A phenylalanine on a β-strand, beside a largely nonpolar helix face, marked the binding site on this target, a bacterial Roadblock/LAMTOR2 domain-containing protein.

Target sequence: MKKESHKMCDITNMKEDKVELDTILEGLKDELPEFVAAAIAGSDGLTISTLTKDSSVDMSMVGAEFASIVSMVSKAGREINAGKLHSSIFSTDNYHILTSQVGETPFFQIICLRSDGNIGKARYLMGKTEARIKEAIL

Starting binder: ESRIDRLVRVFEEVAEDYGLESEIEFTADDPDDRKGRPSFVVTFRLRKPKGGDIEALLRFLRLLRARLRQ

Predicted structure:
């Protein structure tokens, strides 16, 4: 059996997975009035789905930086037995950037909101979409 | 020095170099206790970013990452 046939099947599944992931992000945008951007990123820092309402936001760069920070915080948390890093929040005067782990996968969600955005609602929605994202990635 | 103490110290040092007021907080996250594994949330707060744009935040994060790797 040649590995090439498995590779071709994987490529087809990746296209279907991307369409579903893009649809999930559109749903997040529709539910959050203060939405700026969102992404689904891997622990390697590569985004596999992005949606930007404000074109000045480069979610590929956001994904890369947050993958590094999330990894470092996760290691620190394990060292002190604080458990698993579930999510992170970066807040400035103008923005909130939230990340949320997608189950036991190497992926995480990112949402960027304006600072008047509802962090609690965003976290709730990320929790609700976690299973759907996990299913689309598998 | 533990990794978490280093993370806090370096975050605060980088923020000070940028002239930013900063805060970092770790909180227990209740929803994952049912899975038999504890979990946590980290919150980073930065005040007075000049202009407050996302590119300034990304520059800060790149410097933070570089300093943590040293």
């Amino acid at each position: 059996m040649k590995k090439e046939s498995h590779k071709m099947c994987d490529i087809t599944n990746m296209k279907e997975d991307k369409v579903e992931l893009d649809t999930i992000l559109e749903g997040l945008k529709d539910e959050l009035p203060e939405f700026v951007a969102a992404a689904i990123a891997g622990s390697d820092g590569l985004t596999i789905s992005t949606l930007t309402k404000d074109s000045s936001v480069d979610m590929s760069m956001v994904g890369a930086e947050f993958a590094s920070i999330v990894s470092m915080v996760s290691k620190a948390g394990r060292e002190i037995n604080a458990g698993k890093l579930h999510s992170s929040i970066f807040s400035t005067d103008n923005y909130h950037i939230l990340t949320s782990q997608v189950g036991e996968t190497p992926f995480f969600q990112i949402i960027c909101l304006r600072s008047d955005g509802n962090i609690g609602k965003a976290r709730y929605l990320m929790g609700k979409t976690e299973a759907r994202i996990k299913e689309a990635i598998l | 020095e533990s990794r978490i103490d280093r993370l806090v110290r370096v975050f605060e040092e980088v923020a000070e170099d940028y002239g930013l007021e900063s805060e970092i907080e770790f909180t227990a996250d209740d929803p994952d206790d049912r899975k038999g594994r504890p979990s946590f949330v980290v919150t980073f707060r930065l005040r007075k970013p000049k202009g407050g744009d996302i590119e300034a935040l990304l520059r800060f994060l790149r410097l933070l990452r570089a300093r943590l790797r040293q």

That residue was the target's Phe90. The binder's second strand paired with the target's backbone from Lys84 to Ser91, while its two helices lay against the target's helix from Met61 to Ile80. All structures and outcomes here were computed, and none was confirmed by experiment. Each candidate carried mutations to the template, the best binder so far, and was compared with it.

The binder with Phe44→Arg was predicted to be a far weaker hit than the template. Phe44 had packed against the target's Phe90 and made backbone hydrogen bonds to Ile89 and Ser91. The candidate had no reliable pose, probably because a charge is costly to bury in such nonpolar surroundings.

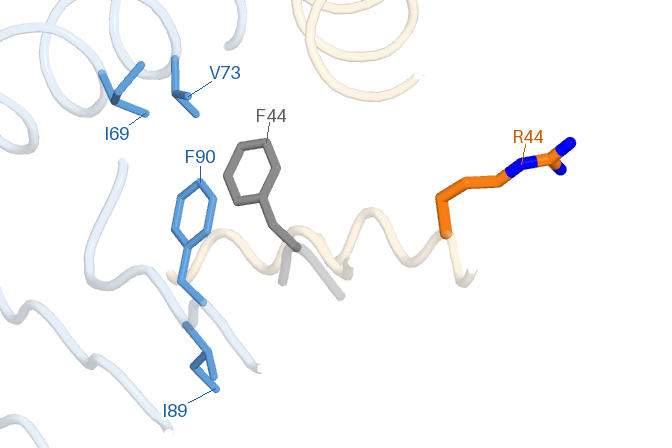
Phe44→Arg, overlaid on the template's pose near the target's Val73 and Phe90, with the old side chain gray, the new one orange and target residues blue. In every panel, a dashed line is a polar contact in that particular model; the text follows the consensus of the predictions, so the two can differ.

Carrying Asp29→Glu, the binder was expected to bind like the template. Either acid formed a salt bridge with the target's Arg123, so this loop seemed to accommodate the extra length.

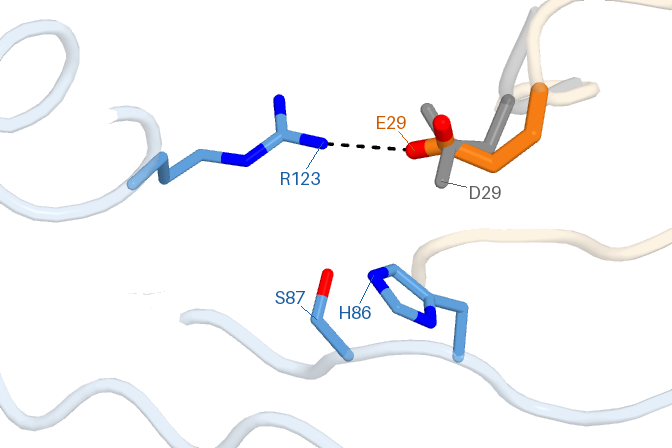
Asp29→Glu with the target's His86, Ser87 and Arg123.

The computed outcome for Phe44→Tyr with Arg62→Gln was a loss. Tyrosine kept the backbone bonds and the contact with the target's Phe90, and glutamine still lay against the target's Glu65. The contacts did not explain the decline, though a poorly accommodated hydroxyl was one possibility.

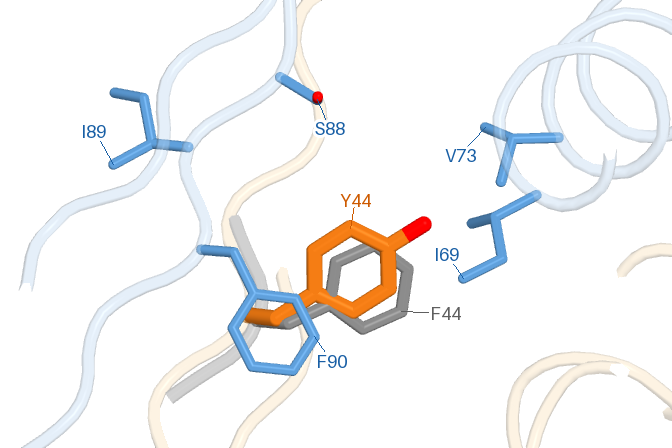
Phe44→Tyr with the target's Ile69, Val73 and Phe90.

Phe26→Leu, Arg37→Pro, Leu46→Ala and Leu61→Arg gave what was probably a much worse binder, and its placement was uncertain. Leu61 had sat among the target's Glu65, Phe66, Ile69 and Phe90. Arginine in that mostly nonpolar pocket was a plausible cause, but could not be separated from the other mutations.

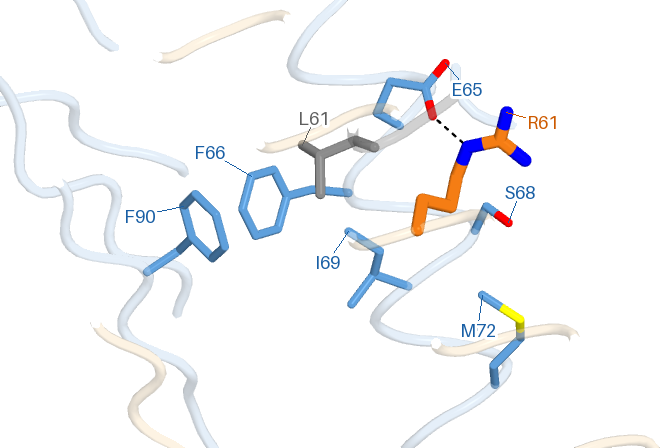
Leu61→Arg with the target's Glu65, Phe66, Ile69 and Phe90.

The variant with Ile4→Asn, Phe44→Asp, Leu46→Asn and Arg47→Glu looked, in the model, far worse than the template. No dependable complex emerged. Ile4 had covered the target's Ala76 and Ile80, and Phe44 had met Phe90, so polar replacements may have spoiled both nonpolar patches.

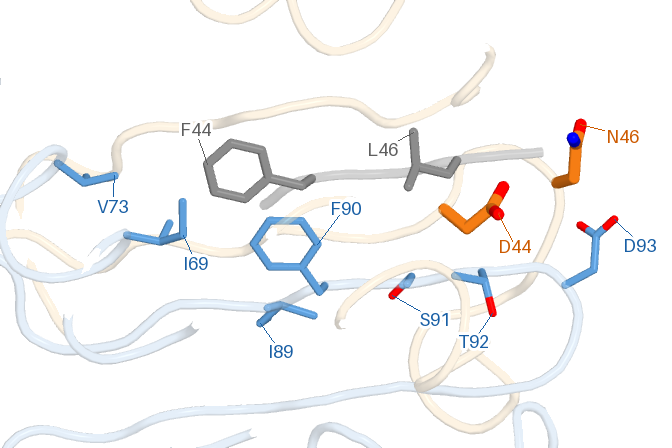
Phe44→Asp and Leu46→Asn, overlaid on the template's pose by the target's Ile89, Phe90 and Ser91.

With Arg3→Ser, Asp32→Pro, Leu46→Arg and Arg65→Met, the binder was predicted to hold the target much less avidly. Arg3 had rested on the target's Lys75, Ala76 and Glu79, Leu46 had bonded to the Ser91 backbone, and the binder's Arg65 had formed a salt bridge with the target's Glu65. Without a trustworthy pose, the cause stayed open.

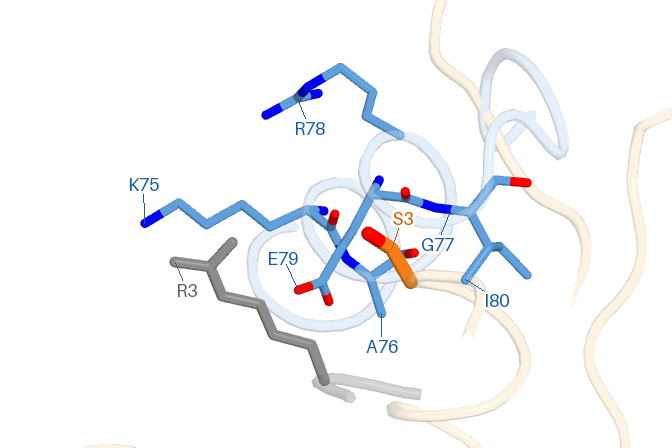
Arg3→Ser, overlaid on the template's pose beside the target's Lys75, Ala76 and Glu79.

Arg3→Ala alone made a hit comparable to the template in the prediction. Alanine still touched the target's Ala76 and Glu79, but gave up the Lys75 contact and the backbone hydrogen bond to Glu79. The long, charged side chain appeared dispensable.

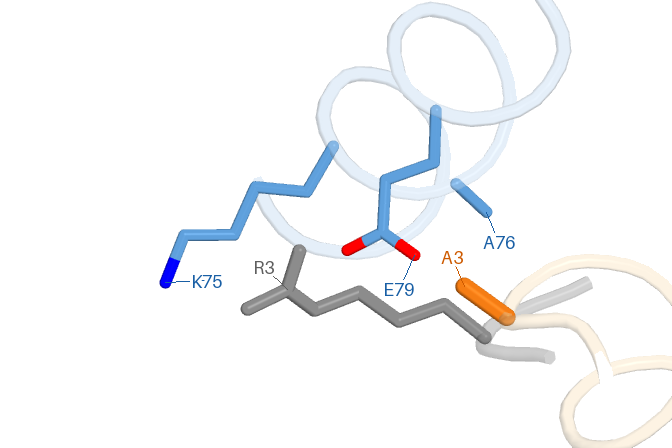
Arg3→Ala with the target's Lys75, Ala76 and Glu79.

Carrying Arg3→Glu and Val42→Ala, the binder was modelled to bind about as well as the template. Even an acid was accepted beside the target's Glu79. Ala42 no longer reached the target's Val73 and Ser88 but kept its backbone bonds to Ser87 and Ile89, suggesting that strand pairing mattered more here than bulk.

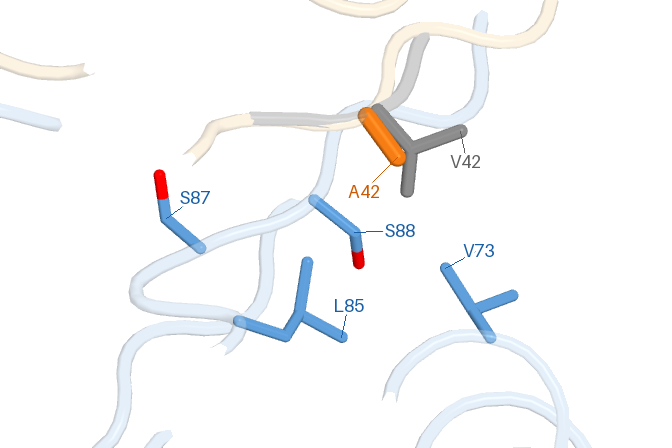
Val42→Ala with the target's Val73, Ser87 and Ser88.

For Asp29→Gly, Ser39→Asp, Leu46→Gln and Leu57→His, the predicted result was a large loss. The candidate could not be placed with confidence. Glycine removed the acid that had paired with the target's Arg123, and histidine brought polarity to where Leu57 had packed against the target's Phe90, Thr92 and Ile97. Either could have contributed.

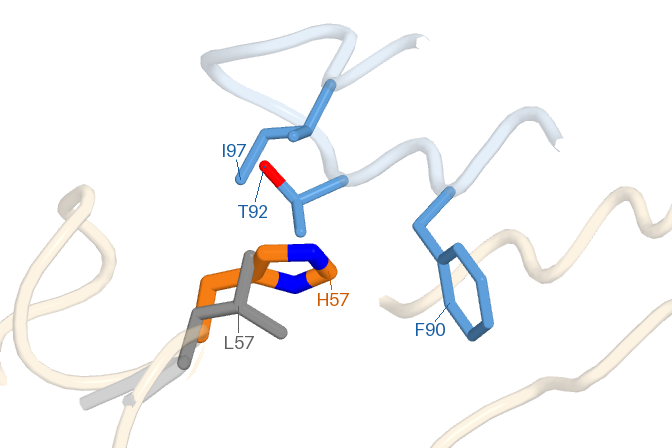
Leu57→His with the target's Phe90, Thr92 and Ile97.

Arg37→Glu, Val41→Ile, Phe44→Tyr and Arg62→Glu together made a probably worse binder. The new acids sat near like charges, Glu37 by the target's Glu104 and Glu62 by its Glu65, which suggested repulsion. Position 41 also left the target's Ile89, and the Asp29 salt bridge disappeared. Tyr44 kept its contacts, but had again appeared in a weaker candidate.

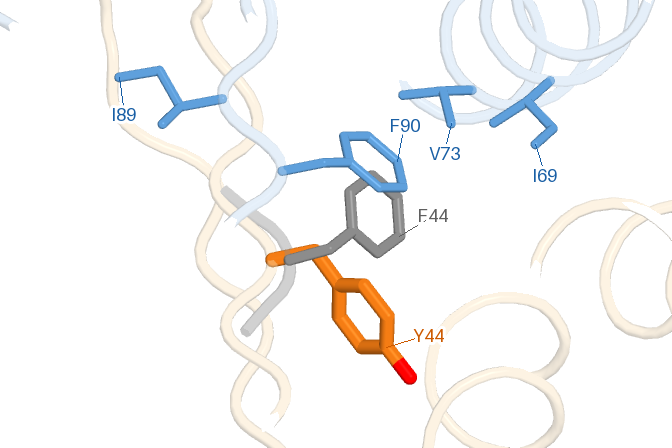
Phe44→Tyr with the target's Ile69, Val73, Ile89 and Phe90.

The Val42→Leu and Arg45→Glu variant looked like a worse binder by computation. Leucine kept the backbone bonds and traded the target's Ser88 for Phe90, while position 45 still only grazed Ser91. The binder's Val41 and Thr43 came off the target's Ile89, and Asp29 lost its salt bridge, perhaps because the larger side chain shifted the strand.

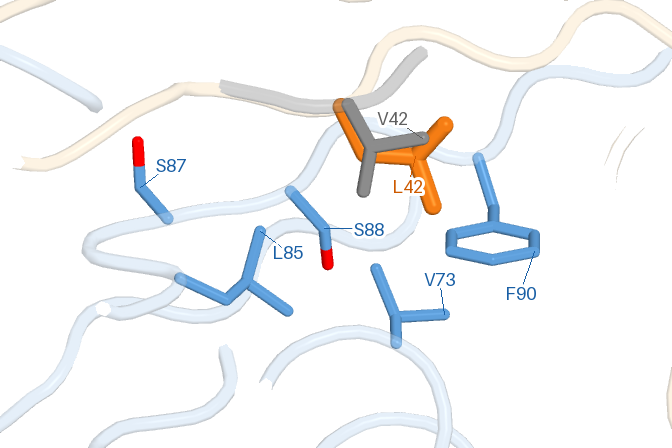
Val42→Leu with the target's Val73, Ser88 and Phe90.

With Arg3→Lys, Pro38→Trp, Arg45→Leu and Leu57→Asn, the binder was expected to bind far less avidly. Its position on the target was unresolved. Pro38 had fitted against the target's Gly83 and bonded to the Lys84 backbone, where tryptophan may have been too large. Asn57 also put a polar group at the nonpolar patch around the target's Ile97.

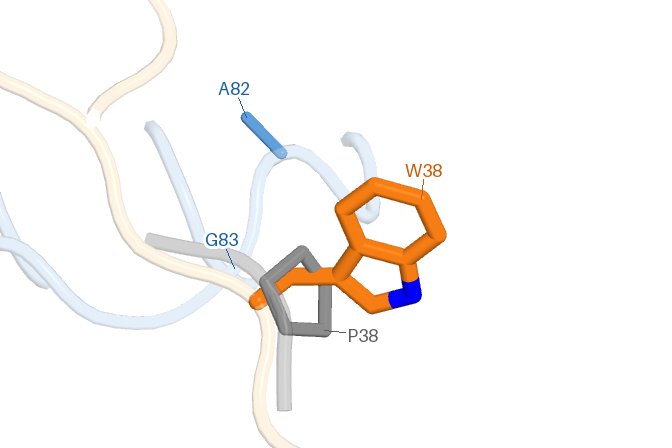
Pro38→Trp with the target's Ala82 and Gly83.

The binder with Asp32→Arg, Phe44→His, Arg45→Gln and Arg65→Thr was a much weaker predicted hit. His44 kept the strand bonds and still touched the target's Phe90, while Thr65 replaced the salt bridge to the target's Glu65 with a hydrogen bond. Positions 32 and 45 remained peripheral. A more polar ring and the lost ion pair were both plausible causes.

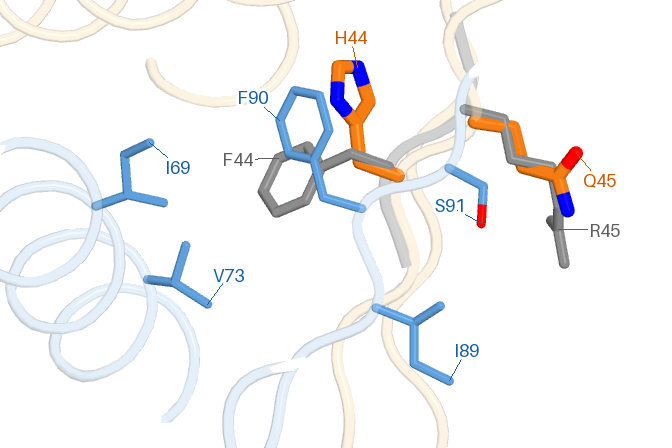
Phe44→His and Arg45→Gln with the target's Val73, Phe90 and Ser91.

Carrying Ile4→Met and Ile54→Met, the binder was predicted to bind better and became the template. Met4 covered the target's Ala76 and Ile80 as isoleucine had. Met54 kept the target's Val57 and Tyr95 and also reached Ile97, while the binder's Val42 picked up Leu85. A longer, flexible side chain may have filled the pocket better, though neither mutation was tried alone.

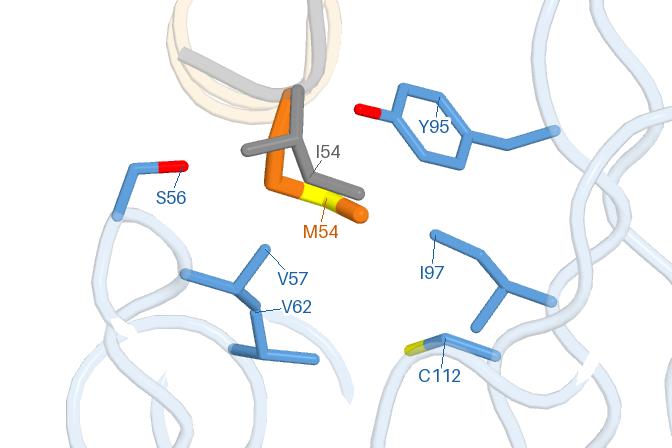
Ile54→Met with the target's Val57, Tyr95 and Ile97.

Against this new template, the computed outcome for Pro49→Ser was a gain, and it was carried forward. Proline had only brushed the target's Asp93, whereas Ser49 made a backbone hydrogen bond to it. Serine offers an amide hydrogen that proline lacks and allows more loop conformations, either of which could explain the improvement.

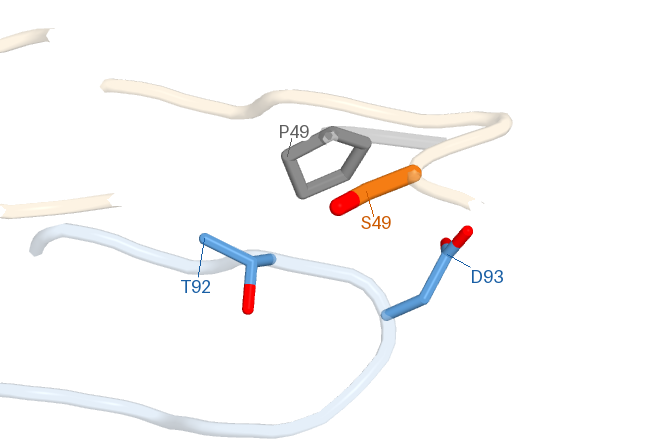
Pro49→Ser with the target's Thr92 and Asp93.

Arg45→Thr, Leu57→Ile, Leu61→Tyr and Arg62→Gln produced what was probably a better binder, and all were kept. Tyr61 retained leucine's contacts with the target's Glu65, Phe66, Ile69 and Phe90, presenting a broader aromatic surface. Ile57 exchanged the target's Phe90 for Tyr95 while staying on Thr92 and Ile97. Gln62 made a backbone hydrogen bond to the target's Glu65, where arginine had formed a salt bridge in this template, and Thr45 remained marginal. Elsewhere, the binder's Lys50 bonded to Asp93 and Met54 reached Cys112. No single mutation could take the credit.

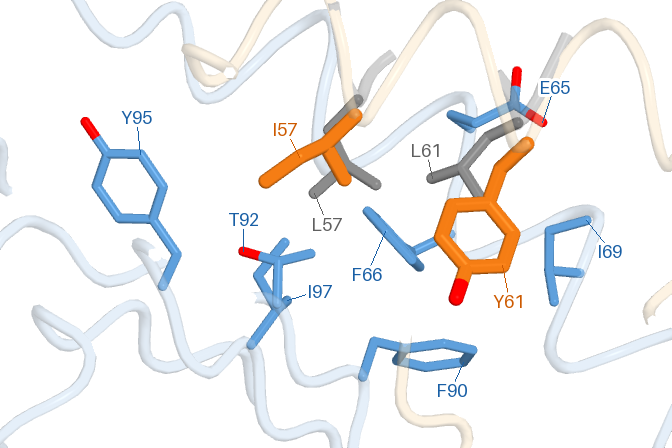
Leu61→Tyr and Leu57→Ile with the target's Phe66, Ile69, Phe90, Tyr95 and Ile97.

That candidate was the best overall, with a confidently modelled interface and far better predicted binding than the start. It carried Ile4→Met, Arg45→Thr, Pro49→Ser, Ile54→Met, Leu57→Ile, Leu61→Tyr and Arg62→Gln.

Final binder: ESRMDRLVRVFEEVAEDYGLESEIEFTADDPDDRKGRPSFVVTFTLRKSKGGDMEAILRFYQLLRARLRQ

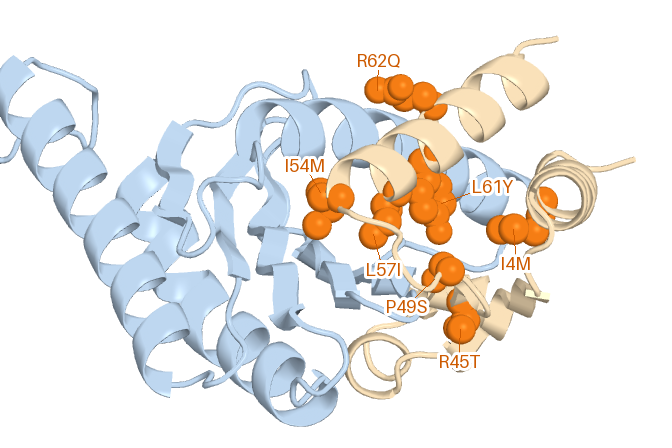
The final complex, with the target pale blue, the binder pale orange and side chains that differ from the start as orange spheres.

The predictions favored a binder strand paired along the target's Lys84 to Ser91, with nonpolar side chains beside it. Phenylalanine suited binder position 44, against the target's Phe90, and every candidate that replaced it fared worse. Phe40 covered the target's Val73 to Leu85 patch but was never varied. Position 42 accepted valine or alanine, while leucine was doubtful. The best helices offered methionine at binder positions 4 and 54, isoleucine at 57 and tyrosine at 61, and a serine at 49 let the loop bond to the target's Asp93.

The predictions left freedom at binder position 3 and allowed either acid at 29. They argued against charged or small polar residues at 44, 57 and 61, acids facing the target's Glu65 or Glu104, and bulk at 38, and they gave reason to keep Leu46 and Arg65. Apart from arginine at 44, those cautions all rested on combined mutations.